Researcher: The target is ATP synthase F1 subunit delta from Niabella.

Target sequence: MLNPRLAHRYAKALLDIAVEKGQLDQVFADIQWLQAVCKSNSDFVSLMRSPIIKADKKQKIVEAVAKGNIGEITSGFIRLLISKARESHLPEILTAFVALYKRHNNINTVKLTTAVAVSDATKNGIIAQVKKAAGVEKVELEETVNPDIIGGFVLEMGDKMVDASIAYDLREVAKQFKNNDFIYKVR

Starting minibinder: DDMSPEDLEELEEIKRLLRREIAADSGPSPASRRRRRRLAAAFAPEMMALLREIARSEGDPEAAERAFDRFDERLEEFEEALERAQ

Modeller: Every structure and outcome here is a computed view of the interface, not a laboratory measurement.

Researcher: The first trial changes the binder's D to Q at position 25 and E to D at position 79. Would I regret ordering it?

Modeller: Not really; predicted binding is unchanged, so the start remains the running best. Loop residue 25 loses its salt bridge to target R79, suggesting that pairing is dispensable. In helix 3, the shorter D79 still pairs with target K67 and no longer sits close to the like charge of target E63.

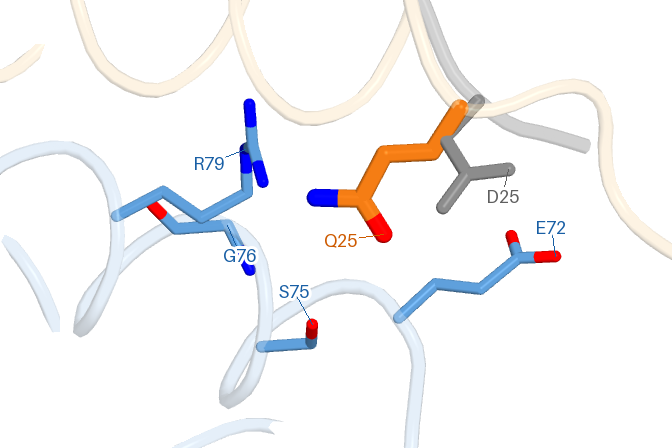
D to Q at position 25 near target E72, S75, G76 and R79, with the old side chain gray, the new one orange and target residues blue. Dashes in these pictures mark polar contacts in a single prediction; the discussion ignores those that don't recur across predictions.

Researcher: Rank E to Q at position 21 against the running best: which binds more strongly?

Modeller: Neither; the predictions look equivalent, and the mutation is set aside. In helix 1, the neutral amide trades a salt bridge with target R79 for a hydrogen bond and adds packing against target L80, apparently an even exchange.

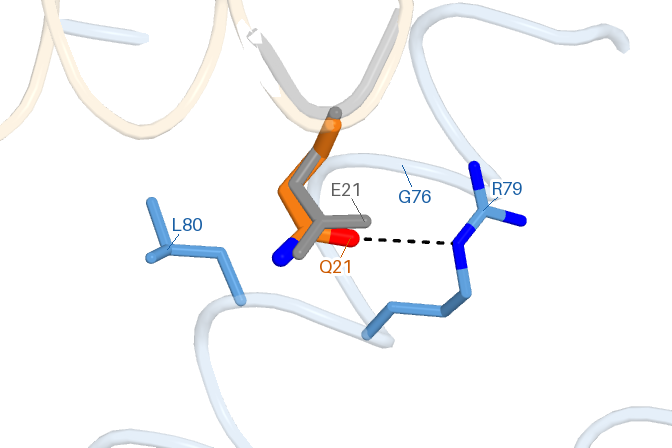
E to Q at position 21, with target G76, R79 and L80.

Researcher: Is binding impaired by R to M at position 33?

Modeller: No, it's predicted to be preserved, and the running best stands. In helix 2, arginine lies against target Q26 and pairs with target D30, while methionine only grazes the target's 68–70 stretch. The arginine's contacts seem to contribute little.

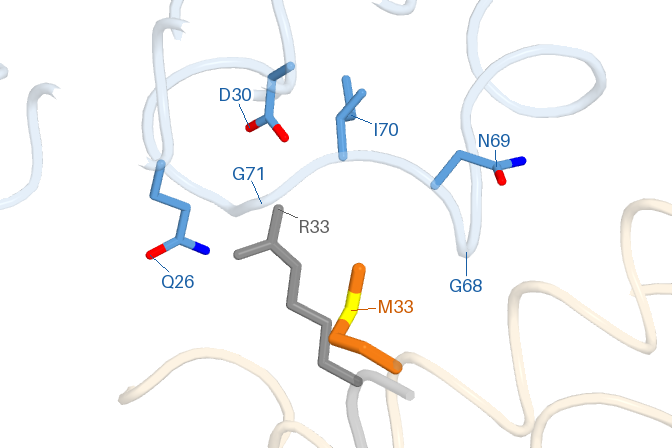
R to M at position 33, with target Q26, D30, G68 and N69.

Researcher: Does F to M at position 78 retain less affinity than the running best?

Modeller: No, it's expected to retain the same, so F78 stays. Both side chains merely brush target E63, A64 and K67 from helix 3, which may explain why the ring is replaceable.

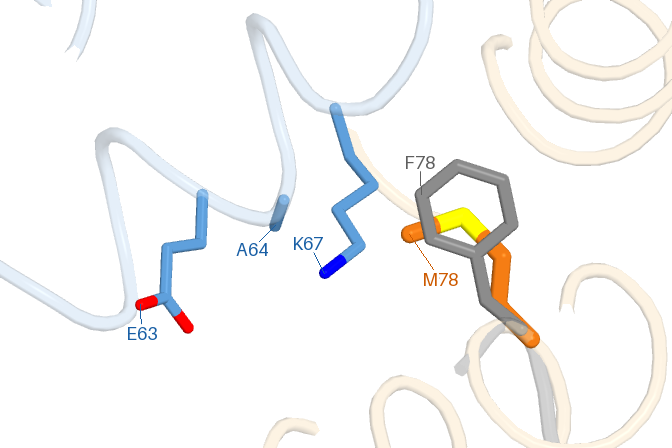
F to M at position 78, with target E63, A64 and K67.

Researcher: True or false: A to L at position 64 strengthens binding.

Modeller: True, predicted binding improves, and this becomes the running best. Alanine in helix 3 has no stable contact, but leucine reaches target I53, and binder L51 now also meets target F44. The longer side chain plausibly covers more hydrophobic surface.

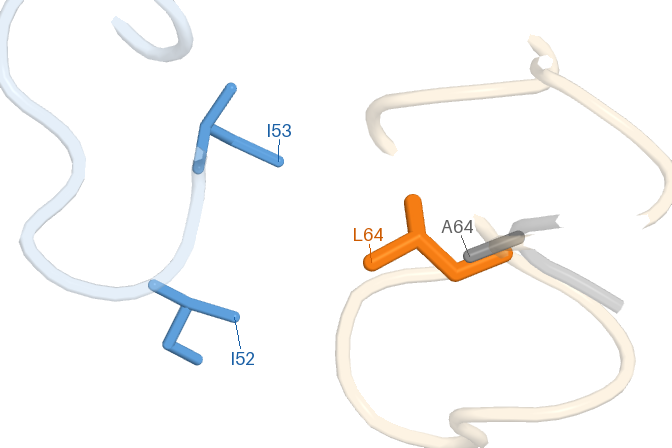
A to L at position 64, with target I52 and I53.

Researcher: Would I regret combining E to Q at position 21 with E to R at position 58?

Modeller: No, the pair improves predicted binding, and both are carried forward. Q21 again hydrogen-bonds to target R79 and touches target L80. In helix 2, R58 replaces a hydrogen bond to target S50 with one to the backbone of target S46, and rests against target I52. Q21 alone was neutral, but that was before L64, so I can't assign the credit.

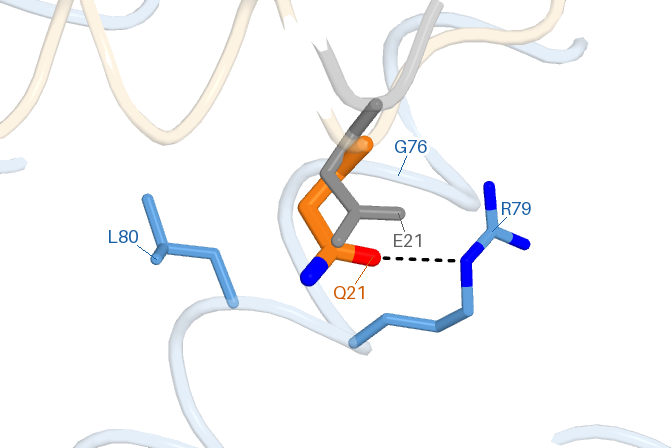
E to Q at position 21, with target G76, R79 and L80.

Researcher: How does R to I at position 37 with L to Q at position 82 rank against the running best?

Modeller: The running best is predicted to bind far more strongly, so both are dropped. Helix 2's residue 37 only skims target G68 and N69, before and after. In helix 3, Q82 loses leucine's packing on target K67, and binder Q21 loses its hydrogen bonds to target R79. Either mutation could be responsible.

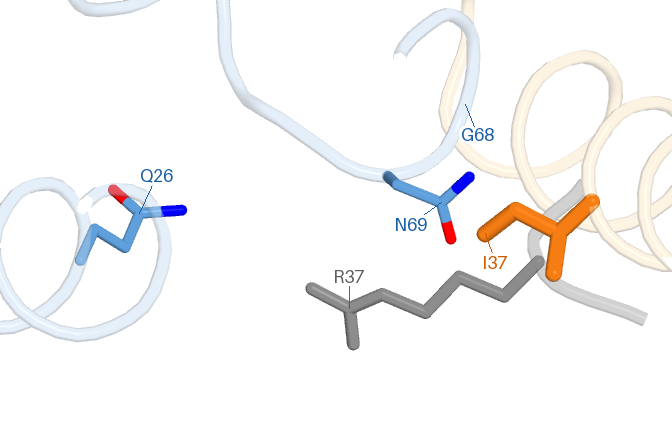
R to I at position 37, with target Q26, G68 and N69.

Researcher: Is binding impaired by L to W at position 11?

Modeller: Yes, in the prediction, so L11 stays. Tryptophan keeps leucine's packing on target K12 and A13 and adds a hydrogen bond to target D16. However, binder E10 and I14 stop packing against target R9, so the bulky ring may unsettle helix 1.

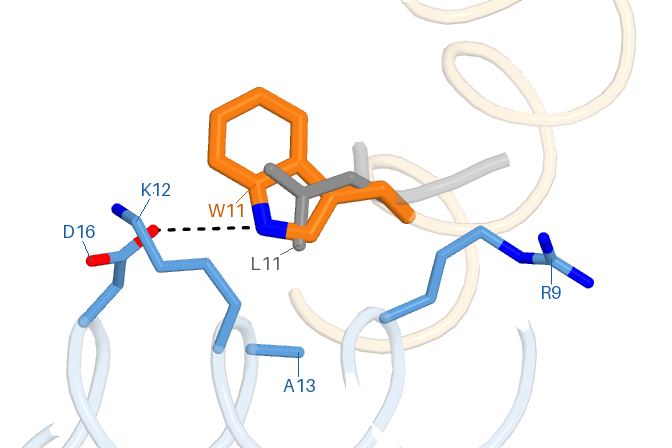
L to W at position 11, with target R9, K12, A13 and D16.

Researcher: Does E to D at position 9 retain less affinity?

Modeller: No, computed affinity is about the same, and E9 stays. Neither acid holds a contact from this helix 1 position, and the charge is conserved.

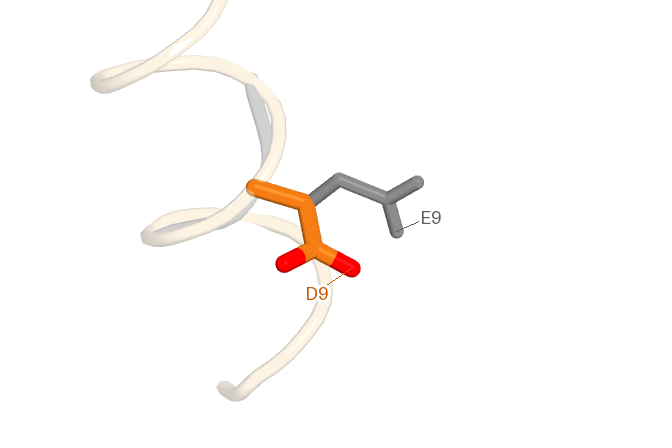
E to D at position 9, with no target residue near enough to draw.

Researcher: True or false: R to M at position 37 strengthens binding.

Modeller: False; predicted binding gets weaker, and R37 stays. Arginine lightly touches target Q26, G68 and N69, and methionine only G68. Such faint contacts don't explain the loss, though both hydrophobic replacements here appear in designs that fare worse.

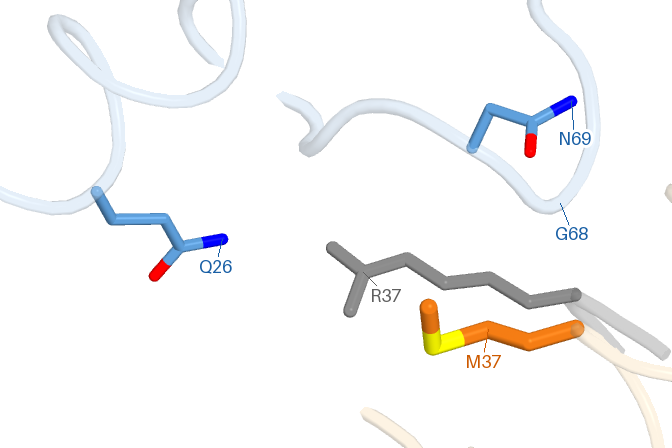
R to M at position 37, with target Q26, G68 and N69.

Researcher: Is G to H at position 27 something I'd regret?

Modeller: No, it improves modelled binding and joins the running best. Glycine in this loop has no lasting contact, and histidine only grazes target Q23. Replacing glycine might stiffen the loop, but the contacts offer no clear reason.

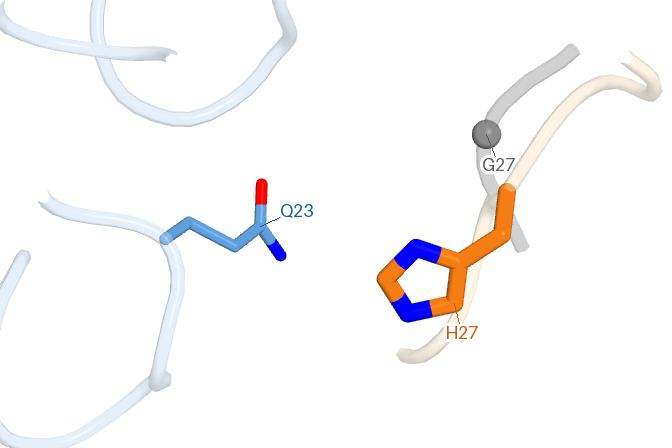
G to H at position 27, with target Q23.

Researcher: Rank R to E at position 58, a reversion, against the running best.

Modeller: They look equivalent in the prediction, so R58 remains. Glutamate gives up the contacts with target S46 and I52 and recovers the hydrogen bond to target S50. Either charge seems acceptable, which argues against crediting arginine alone for the earlier gain.

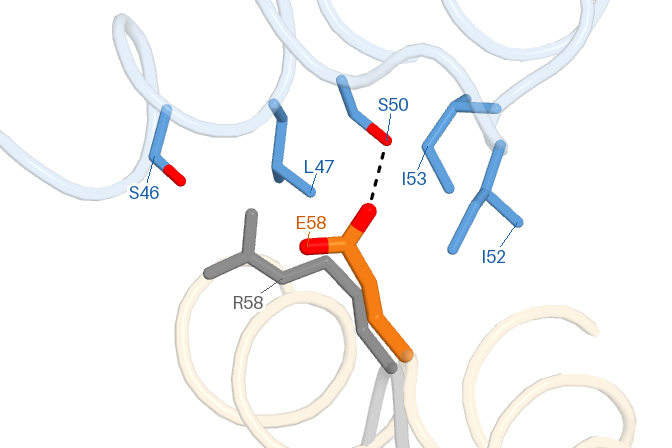
R to E at position 58, with target S46, S50 and I52.

Researcher: Is binding impaired by R to Y at position 19 plus Q to Y at position 21?

Modeller: Yes, predicted binding is impaired, and neither is kept. Y19 still lies on target I17 and reaches target K21, but its salt bridge to target E20 becomes a hydrogen bond. Y21 adds contacts with target S83 while losing the side-chain hydrogen bond to target R79. Lost charge pairing or added bulk on helix 1 could be the cost.

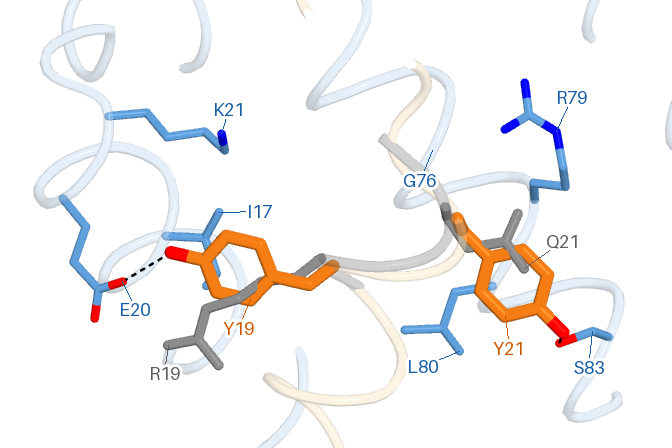
R to Y at position 19 and Q to Y at position 21, with target I17, E20, R79 and S83.

Researcher: Does L to F at position 51 with A to V at position 55 retain less affinity?

Modeller: Yes, far less by prediction, so both are discarded. In helix 2, F51 keeps target I61 but swaps target L47 for V65, while V55 touches target D43 and L47 as alanine does. Distant binder Q21 also loses its hydrogen bonds to target R79. The enlarged pair may crowd this surface, though I can't separate their effects.

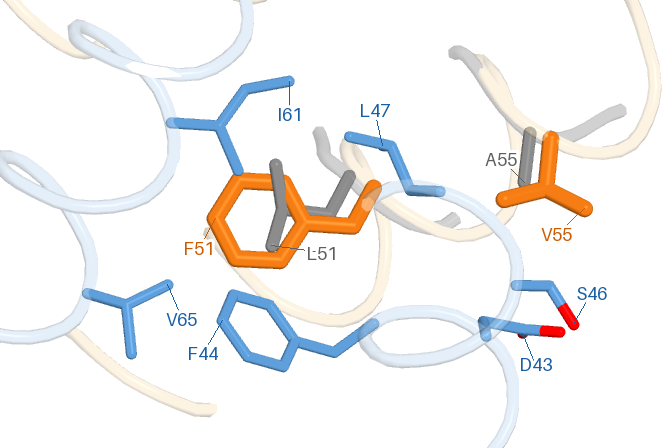
L to F at position 51 and A to V at position 55, with target D43, L47, I61 and V65.

Researcher: True or false: F to E at position 68 strengthens binding.

Modeller: False; predicted binding gets much weaker, and F68 stays. From helix 3, the ring nestles against target I53, K57 and I61. Glutamate forms a salt bridge with target K54 but abandons both isoleucines, and the binder shifts position. A charge pair apparently can't replace that hydrophobic packing.

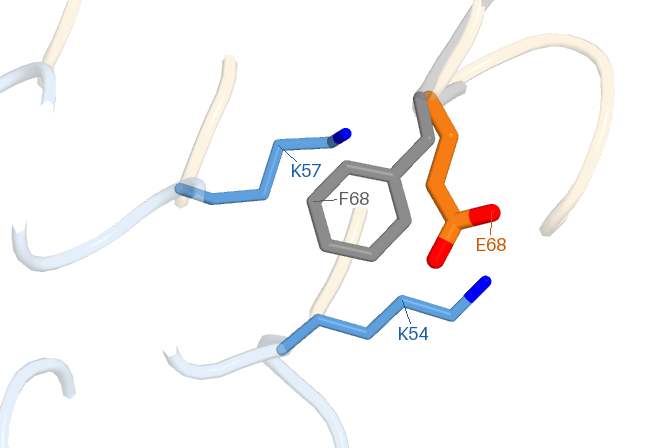
F to E at position 68, with target K54 and K57 and the old binder overlaid on the new pose.

Researcher: Would I regret E to D at position 10?

Modeller: Probably; predicted binding gets worse, so E10 stays. Both acids pack against target R9 and form a salt bridge with it, so the contacts don't explain this. Aspartate's shorter reach or lower helix propensity might matter in helix 1.

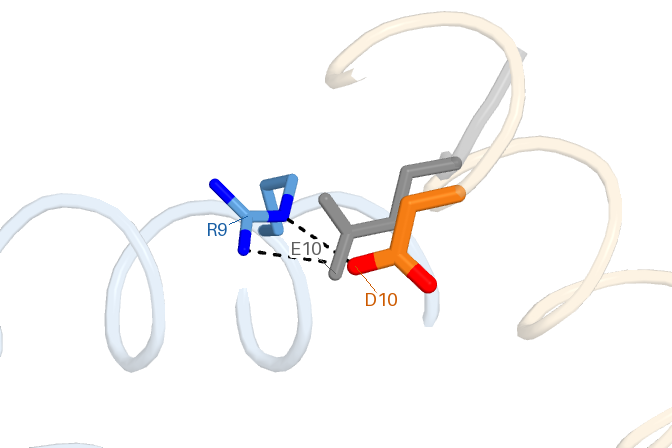
E to D at position 10, with target R9.

Researcher: Rank R to M at position 33 plus P to D at position 61 against the running best.

Modeller: Their predicted binding looks equivalent, and the running best is unchanged. Neither position, in helices 2 and 3 respectively, holds on to the target before or after.

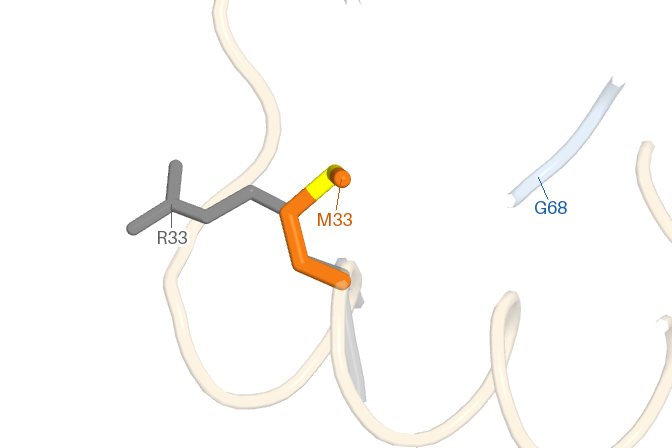
R to M at position 33, with target G68.

Researcher: Which design is best overall?

Modeller: The one carrying Q21, H27, R58 and L64. It has a confidently modelled interface and is predicted to bind far better than the start.

Final sequence: DDMSPEDLEELEEIKRLLRRQIAADSHPSPASRRRRRRLAAAFAPEMMALLREIARSRGDPEALERAFDRFDERLEEFEEALERAQ

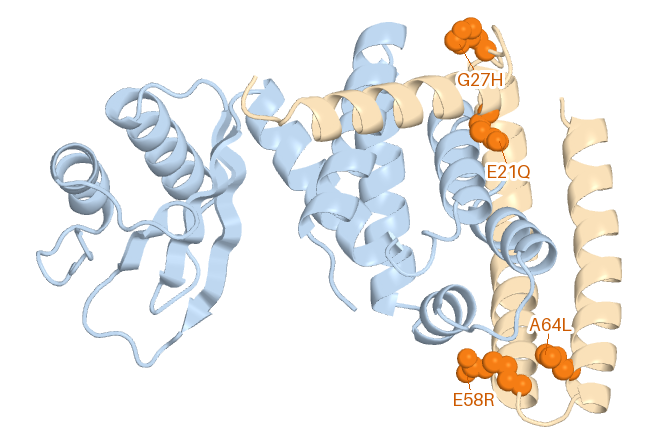
The final complex, with the target pale blue, the binder pale orange and the changed side chains as orange spheres.

Researcher: What does this target want from a binder?

Modeller: The predictions favor well-fitted hydrophobic side chains bordered by charge pairs. In helix 1, binder L11, I14 and L18 cover the target surface around A13 and I17. Binder E10 and R19 pair with target R9 and E20, while Q21 hydrogen-bonds to target R79.

On helices 2 and 3, the predictions favor leucine at 51 and a small alanine at 55 against target L47, with F68 and F71 around target I61. They prefer leucine to alanine at 64, although its contact with target I53 isn't steady in the final model. They also favor H27 and R37, for unclear reasons, and tolerate the changes tried at 9, 33, 58 and 78.

They disfavor a charge replacing F68, tryptophan at 11, aspartate at 10, methionine at 37, enlarging 51 and 55 together, tyrosines at both 19 and 21, and I37 combined with Q82.